User: My target is 3-hydroxyacyl-ACP dehydratase from Arcobacteraceae. The site spans helices, strands and loops, and my binder is a nanobody.

Target: MEGLYHILDSKVSESLIEYEIQLTDEKHPIFQAHFPNNHLLPGFLHIDIASKLLDKELSKITKAKFLQAILPLDKILFIIEKKEQNYKIITKKDNKKCSEFIFVTR

Starting binder: QVQLVESGGGVVQPGRSLRLSCAASGFTISDYHSGWYRQAPGKQRELVASIRRRIDFTNYADSVKGRFTISRDNSKNTMYLQMNSLKPEDTAVYYCATIGLNLRTGSVSQHWGQGTQVTVSS

A model of the two together, with the target as the first chain:
């Protein structure tokens, strides 16, 4: 996802990984693909960004809740708890939860 | 040539079922995020159901949860929407669409089918 976001800050430990990212403006093709009043693929953008931040291929996604869309110019905090091949991810905007999901990597 | 072709629309009574198909050609459908959208007269197009590229992770609009099921058959390069317990409110033109995110090149593409009419009336 070239040009979609850039990393503002990161904190990486053995079991806890945090990334704060800044999304680009609405001119990015992924935002131009959305229709008004709908997010083309709600939650998939959250998952794709998390996969790229971790540089991991997914095998399974579980326990997903998507509460708020990721919008152009948003600052999003990714809070990632690693347990072996399981990653629990919570995303926040303005200290409010946007999503949570668990993915399993290969 | 890249193409998405919907089929399976029609006129049915409330409470009945329909199955929509979206056949892809010119690309492998499972490499793309895919979804079904609908547009009722006088309303904006809305997402009905979606399925993630590669893995079968799905999302549904609240209005169709428990009644509609999106699926994909990779051997037929086809995505489906099973619509059960249809209501008059489900009357719309249904479109399939894909979003291509090529992680190697970073390119983005979007493709739409032509739409298929679903009418639910007594």
């Amino acid at each position: 996802m070239e040009g979609l976001y850039h990393i503002l800050d990161s904190k990486v430990s053995e079991s806890l990984i945090e990334y704060e990212i800044q999304l680009t403006d609405e001119k990015h093709p992924i935002f131009q693909a959305h229709f008004p009043n709908n997010h083309l693929l709600p939650g998939f953008l959250h998952i794709d960004i998390a996969s790229k931040l971790l540089d991991k291929e997914l095998s399974k996604i579980t326990k997903a809740k998507f509460l708020q869309a990721i919008l152009p110019l948003d600052k999003i905090l990714f809070i990632i708890e690693k347990k072996e091949q399981n990653y629990k991810i919570i995303t926040k905007k303005d200290n409010k939860k946007c999503s949570e999901f668990i993915f399993v990597t290969r | 040539q890249v193409q998405l072709v919907e089929s399976g629309g029609g006129v049915v009574q409330p409470g009945r079922s329909l199955r929509l198909s979206c056949a892809a050609s010119g690309f492998t459908i499972s490499d793309y995020h895919s979804g079904w959208y609908r547009q009722a007269p006088g309303k904006q197009r809305e997402l009905v159901a979606s399925i993630r590229r590669r893995i079968d992770f799905t999302n549904y609009a609240d209005s169709v949860k428990g009644r509609f099921t999106i699926s994909r058959d990779n051997s037929k390069n086809t995505m489906y929407l099973q619509m059960n317990s249809l209501k008059p409110e489900d009357t719309a033109v249904y479109y399939c669409a894909t979003i291509g995110l090529n992680l190697r090149t970073g390119s983005v593409s979007q493709h739409w089918g032509q739409g298929t009419q679903v009418t639910v009336s007594s």

Advisor: All structures and binding changes here are computed predictions, not observations. Numbering is sequential along each chain, without an antibody scheme. Each round mutates the best binder so far, called the reference.

User: What happens with isoleucine 51 to glycine and phenylalanine 57 to histidine? In CDR2, Ile51 grazes target Phe44, while Phe57 meets target Phe44, Ile47, Ile61, Ala64 and Phe66.

Advisor: Binding probably deteriorates sharply, and no reliable pose emerges. Histidine may be too polar for that hydrophobic patch, and glycine may loosen the loop.

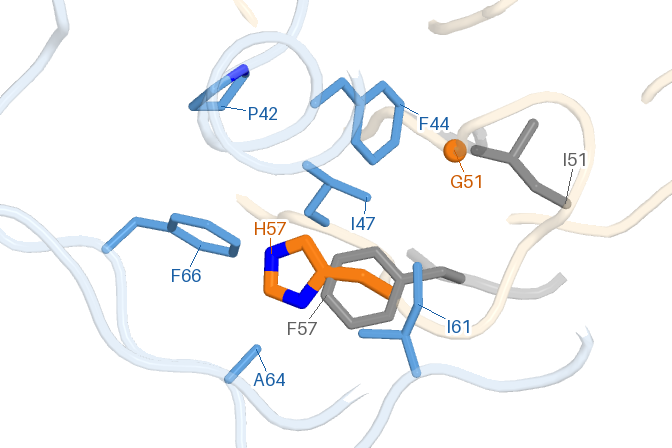
Phenylalanine 57 to histidine and isoleucine 51 to glycine (old gray, new orange), overlaid near target Phe44 and Ile61 (blue). Only one of the repeated predictions is pictured each time, with dashes for its possible hydrogen bonds; a bond that most other predictions lack is treated as absent in the text.

User: Does isoleucine 55 to tyrosine with glutamine 110 to tyrosine make a stronger binder? Ile55 touches target Leu58, Lys60 and Ile61; Gln110, in CDR3, touches target Ala33.

Advisor: No, it is predicted to be far weaker, with no dependable pose. One of the rings may not fit.

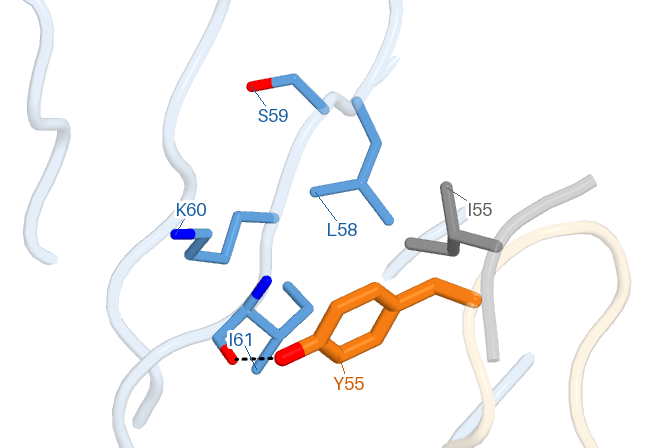
Isoleucine 55 to tyrosine, beside target Leu58 through Ile61.

User: What is expected from arginine 52 to tyrosine and serine 107 to proline? Arg52 lies against target Phe44 and Ile47 and salt-bridges Asp48; Ser107 has no lasting contact.

Advisor: Probably improved binding, so both mutations enter the reference. Tyr52 keeps that packing, hydrogen-bonds to target Asp48 and adds Ile61. Its ring likely suits the hydrophobic patch while its hydroxyl serves the acid.

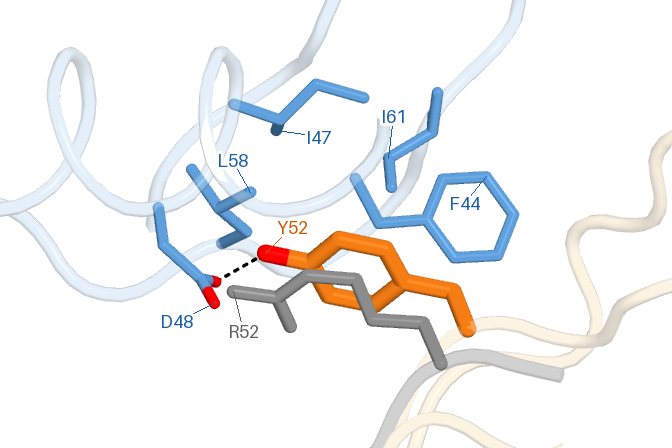
Arginine 52 to tyrosine, among target Phe44, Asp48 and Ile61.

User: Is proline 107 to leucine with valine 108 to tyrosine predicted to bind more strongly? Only Val108 holds contacts, with target Pro29, Ile30 and Ala33.

Advisor: No, it appears comparable, and the reference stands. Tyr108 keeps only Ile30, perhaps offset by gains elsewhere.

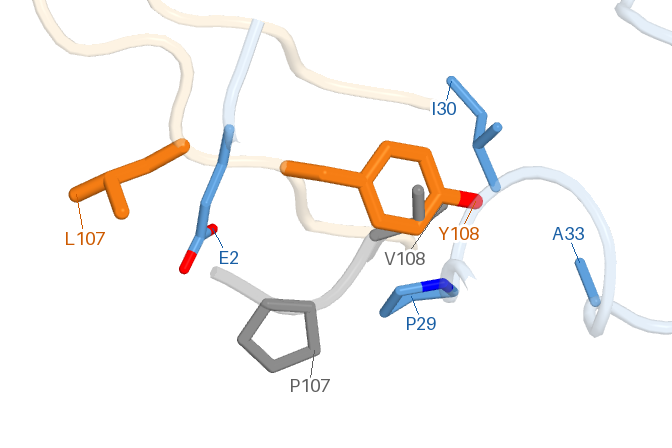
Valine 108 to tyrosine and proline 107 to leucine, near target Pro29 and Ile30.

User: My colleague thinks arginine 54 to asparagine with proline 107 to glycine weakens binding. Neither old residue steadily touches the target. Your opinion?

Advisor: Predicted binding is comparable. The replacements also lack steady contacts, which probably explains the tolerance.

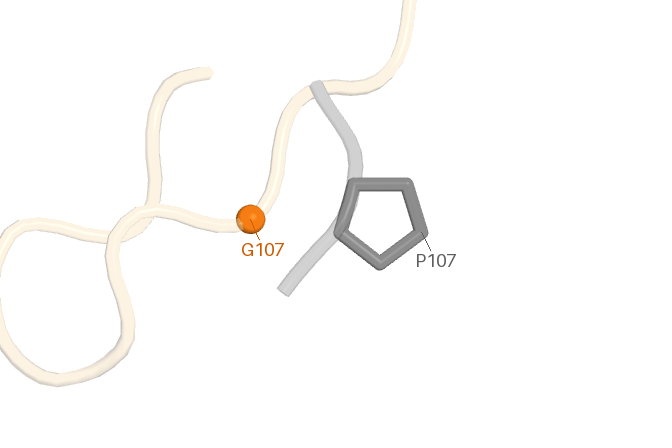
Proline 107 to glycine, with no target residue nearby.

User: What happens with arginine 53 to lysine and serine 109 to aspartate? Arg53 salt-bridges target Asp48; Ser109 has no regular partner.

Advisor: Binding probably stays level. Lysine keeps the bridge, suggesting either positive side chain serves, and Asp109 stays unengaged.

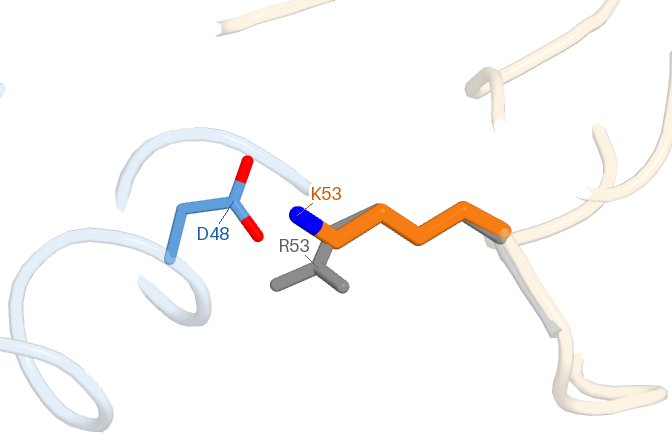
Arginine 53 to lysine, facing target Asp48.

User: Does arginine 53 to lysine make a stronger binder alongside proline 107 to serine? Again, the old contact is target Asp48.

Advisor: No, it is modelled to bind about as well, bridge intact. Since restoring Ser107 costs nothing evident, Tyr52 probably drives the earlier gain.

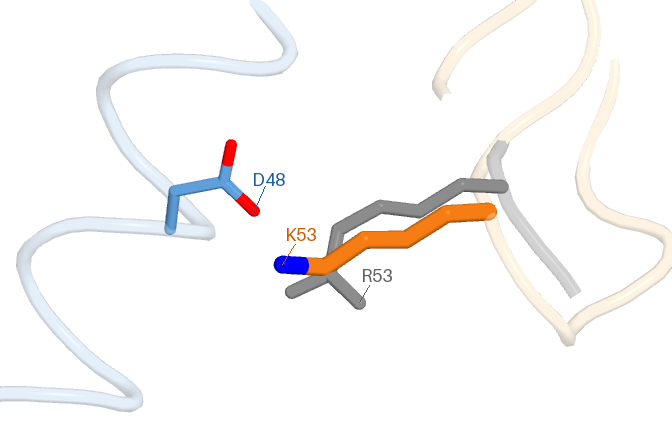
Arginine 53 to lysine, beside target Asp48.

User: What is expected from arginine 53 to proline and phenylalanine 57 to serine? Arg53 pairs with target Asp48; Phe57 now meets target Phe44, Ile61, Lys63 and Ala64.

Advisor: Probably greatly diminished binding, without a credible pose. A charge and a ring vanish together, and proline may distort CDR2.

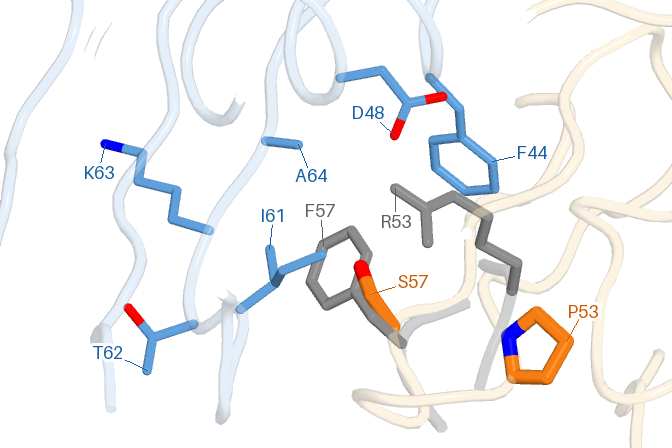
Phenylalanine 57 to serine and arginine 53 to proline, overlaid near target Phe44 and Asp48.

User: Is histidine 33 to valine with phenylalanine 57 to tyrosine predicted to bind more strongly? His33, in CDR1, touches target Phe44 and hydrogen-bonds to Asp48; Phe57 sits as before.

Advisor: No, it appears weaker. Val33 keeps Phe44 but loses the hydrogen bond. Tyr57 bonds to the target's Ala64 backbone but leaves Phe44 and Lys63. Either mutation could be responsible.

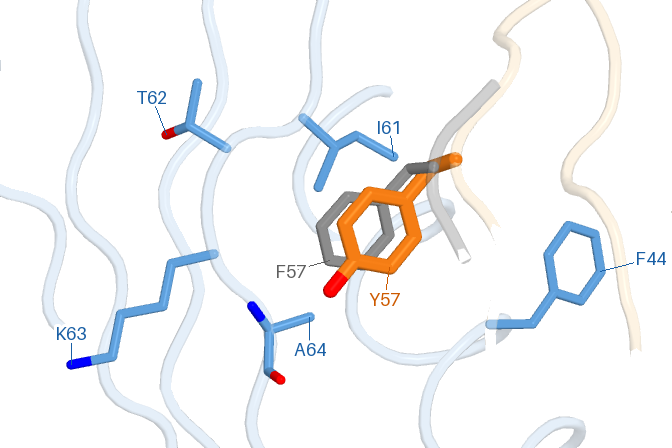
Phenylalanine 57 to tyrosine, near target Ile61 and Ala64.

User: My colleague expects poorer binding from tyrosine 52 to glutamine with arginine 53 to serine. Both old residues engage target Asp48, and Tyr52 covers the hydrophobic patch. Do you agree?

Advisor: Yes, predicted binding is far poorer, with no trustworthy pose. Losing ring and salt bridge together likely strips CDR2 of its grip.

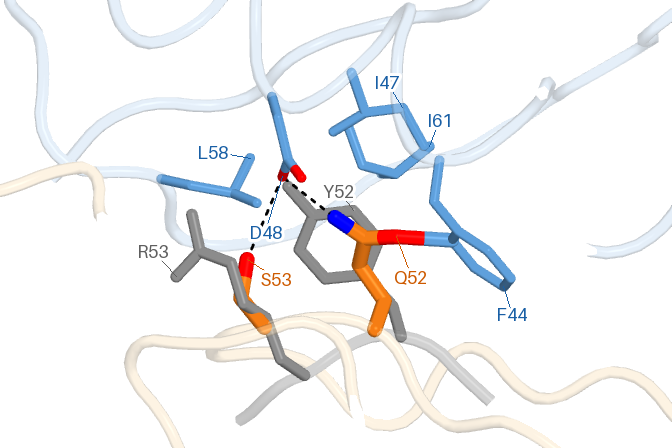
Tyrosine 52 to glutamine and arginine 53 to serine, near target Phe44 and Asp48.

User: What happens with isoleucine 55 to alanine and leucine 103 to isoleucine? Ile55 rests on target Leu58, Lys60 and Ile61, and Leu103 on target Met1.

Advisor: Binding probably deteriorates greatly. The pose shifts, Ile103 adds target Asp48, and Ala55 merely brushes target Leu58 and Ser59. Alanine may be too small for that strand edge.

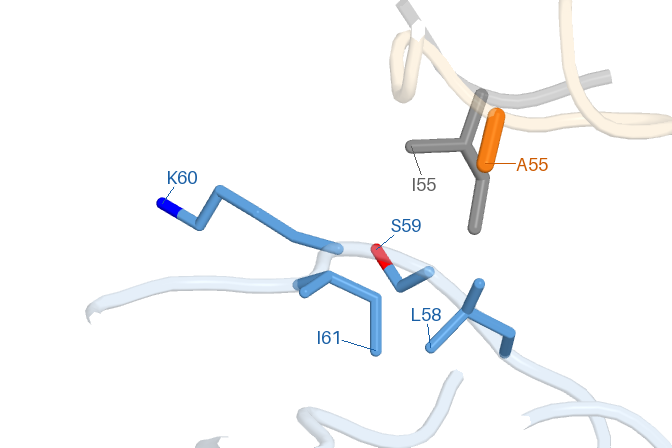
Isoleucine 55 to alanine, beside target Leu58 through Ile61.

User: Does histidine 33 to alanine with arginine 53 to lysine make a stronger binder? Both old residues engage target Asp48, and His33 also touches Phe44.

Advisor: No, it is predicted to be weaker. Ala33 keeps Phe44 but loses the hydrogen bond. Lys53 still bridges and is tolerated elsewhere, so losing histidine is the likely cause.

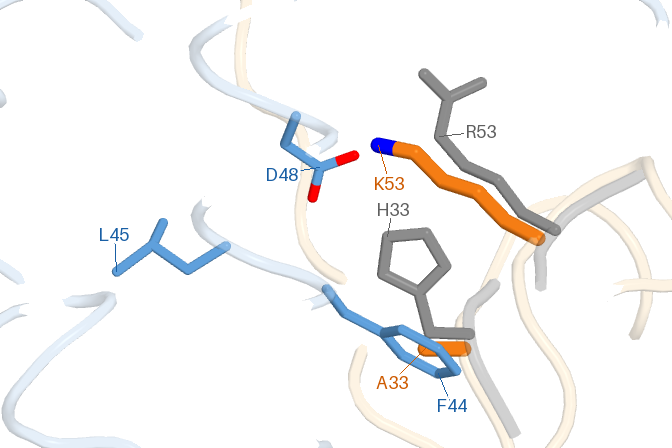
Histidine 33 to alanine and arginine 53 to lysine, near target Phe44 and Asp48.

User: What is expected from tyrosine 52 to aspartate and leucine 103 to glycine? Tyr52 contacts target Phe44, Ile47, Asp48 and Ile61; Leu103 contacts target Met1.

Advisor: Probably severely diminished binding, with no convincing pose. Aspartate likely repels target Asp48, and both mutations remove hydrophobic surface.

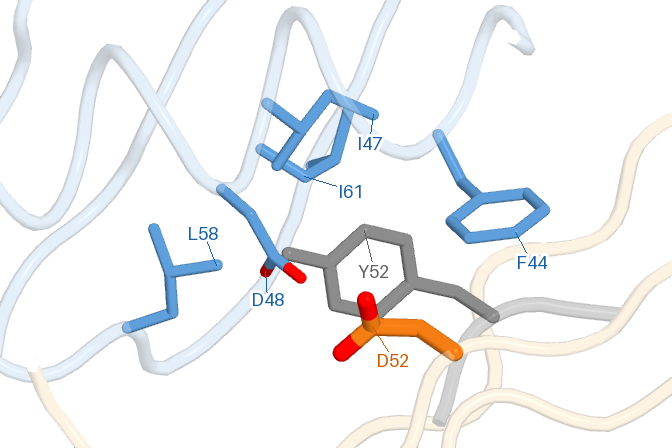
Tyrosine 52 to aspartate, near target Phe44 and Asp48.

User: Is leucine 103 to phenylalanine with glutamine 110 to tyrosine predicted to bind more strongly? Leu103 meets target Met1; Gln110 touches target Ala33 and hydrogen-bonds to its backbone.

Advisor: Yes, it appears stronger and becomes the reference. Phe103 keeps Met1, and Tyr110 spans target Pro29 and Ala33. In the binder's framework, Trp112 takes over the backbone bond and Tyr37 reaches target His34. Broader packing may explain the pair's gain, which also casts suspicion on Tyr55 in round two.

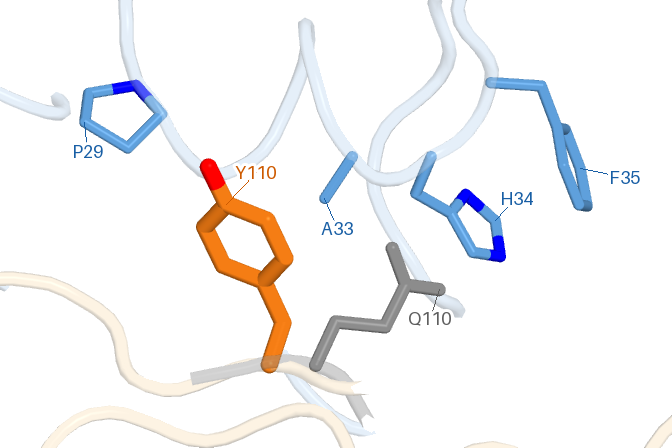
Glutamine 110 to tyrosine, near target Pro29 and Ala33.

User: My colleague thinks isoleucine 55 to tryptophan with leucine 101 to tryptophan binds more poorly. The old residues now touch target Leu58 and Met1, respectively. Is that so?

Advisor: Yes, predicted binding is far poorer. Yet Trp55 spans target Leu58 through Ile61, and Trp101 adds target Leu4 and Ile30. The contacts don't readily explain this, though binder Trp112 loses target Phe35.

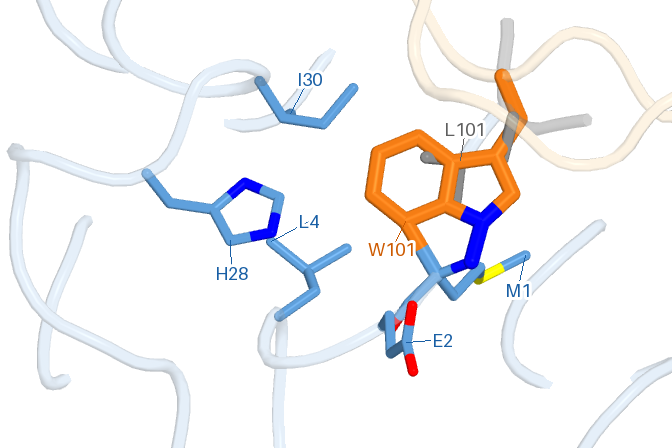
Leucine 101 to tryptophan, near target Met1, Leu4 and Ile30.

User: What happens with isoleucine 51 to methionine and isoleucine 99 to glutamine? Ile51 skims target Phe44; Ile99 sits against target Pro42.

Advisor: Binding probably deteriorates. Both contacts persist, but the new Tyr37 contact and Trp112 bond disappear from the binder's framework. Polar glutamine may suit Pro42 poorly.

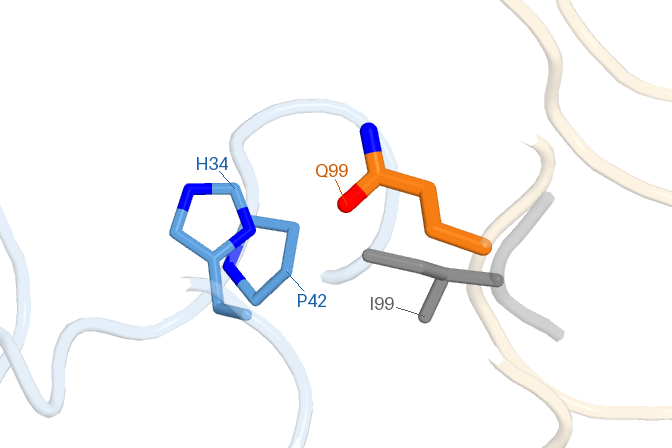
Isoleucine 99 to glutamine, near target His34 and Pro42.

User: Does serine 50 to arginine with isoleucine 99 to valine make a stronger binder? The old residues touch target Phe44 and Pro42, respectively.

Advisor: No, it is expected to bind about as well. Arg50 adds target Phe66 while Val99 hardly reaches Pro42, so the effects may cancel.

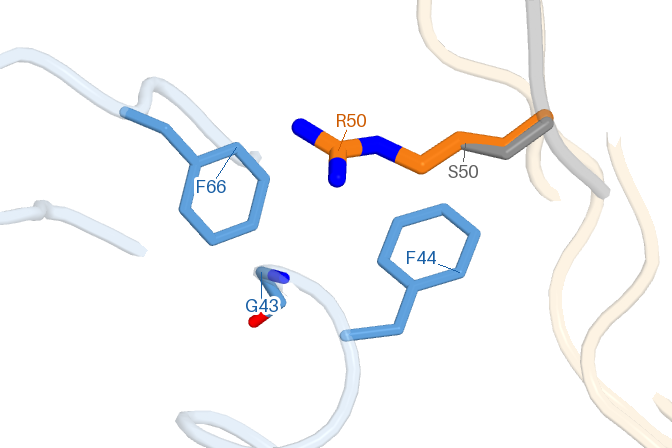
Serine 50 to arginine, near target Phe44 and Phe66.

User: What is expected from phenylalanine 103 to leucine and tyrosine 110 to glutamate? Phe103 touches target Met1; Tyr110 covers target Pro29 and Ala33.

Advisor: Probably diminished binding. Leu103 keeps Met1, but Glu110 only grazes Ala33 and the pose moves. A charged side chain likely replaces a ring poorly on this nonpolar surface.

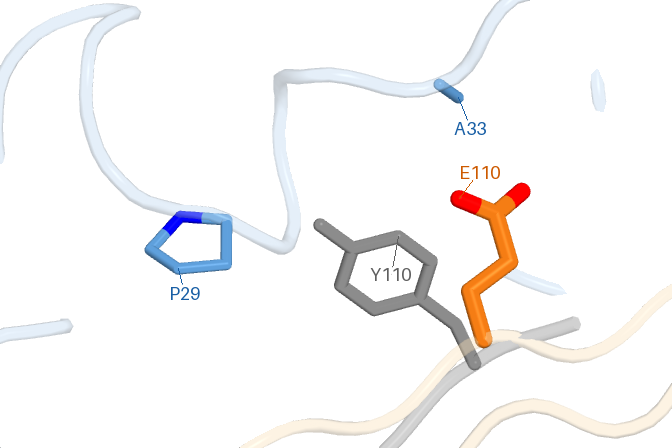
Tyrosine 110 to glutamate, near target Pro29 and Ala33.

User: My colleague expects poorer binding from histidine 33 to tyrosine with asparagine 59 to isoleucine. His33 engages target Phe44 and Asp48; Asn59 touches target Phe44 and Phe66. Your view?

Advisor: The prediction agrees with your colleague. Those contacts survive, hydrogen bond included, so the cause is unclear. Added bulk may nudge the binder, which loses packing against target His34 and Pro42.

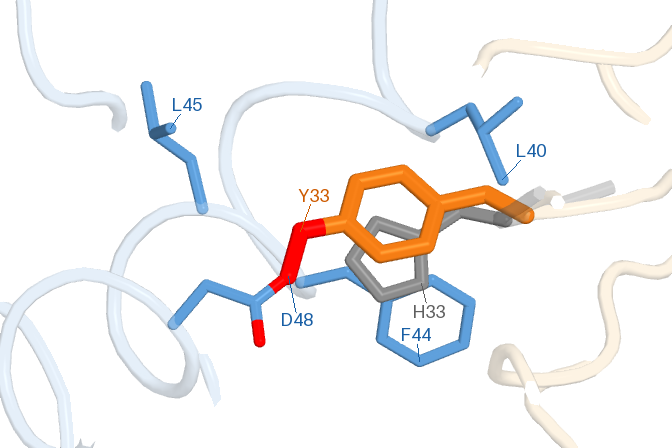
Histidine 33 to tyrosine, near target Phe44 and Asp48.

User: Which design is best overall?

Advisor: The reference from round fourteen, predicted to bind far better than the start, with a confidently modelled interface. It carries arginine 52 to tyrosine, leucine 103 to phenylalanine, serine 107 to proline and glutamine 110 to tyrosine.

Final binder: QVQLVESGGGVVQPGRSLRLSCAASGFTISDYHSGWYRQAPGKQRELVASIYRRIDFTNYADSVKGRFTISRDNSKNTMYLQMNSLKPEDTAVYYCATIGLNFRTGPVSYHWGQGTQVTVSS

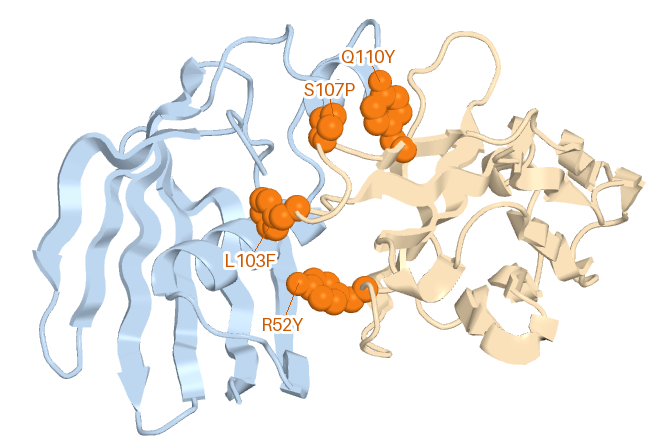
The final complex, with target pale blue, binder pale orange and mutated side chains as orange spheres.

User: What does this target want from a binder?

Advisor: The predictions favor aromatic binder residues, Tyr52 and Phe57, over target Phe44 and Ile61. They also favor surrounding target Asp48 with hydrogen bonds from His33 and Tyr52, plus arginine or lysine at binder position 53. In CDR3, they favor Phe103 and Tyr110 together, against target Met1, Pro29 and Ala33, and a nonpolar side chain at 99. Binder positions 54, 107 and 109 appear tolerant.

Because mutations come in pairs, individual blame is an inference. Still, the predictions argue against acids at binder positions 52 and 110, replacing His33, making 57 more polar, and exchanging Ile55 for anything tiny or aromatic.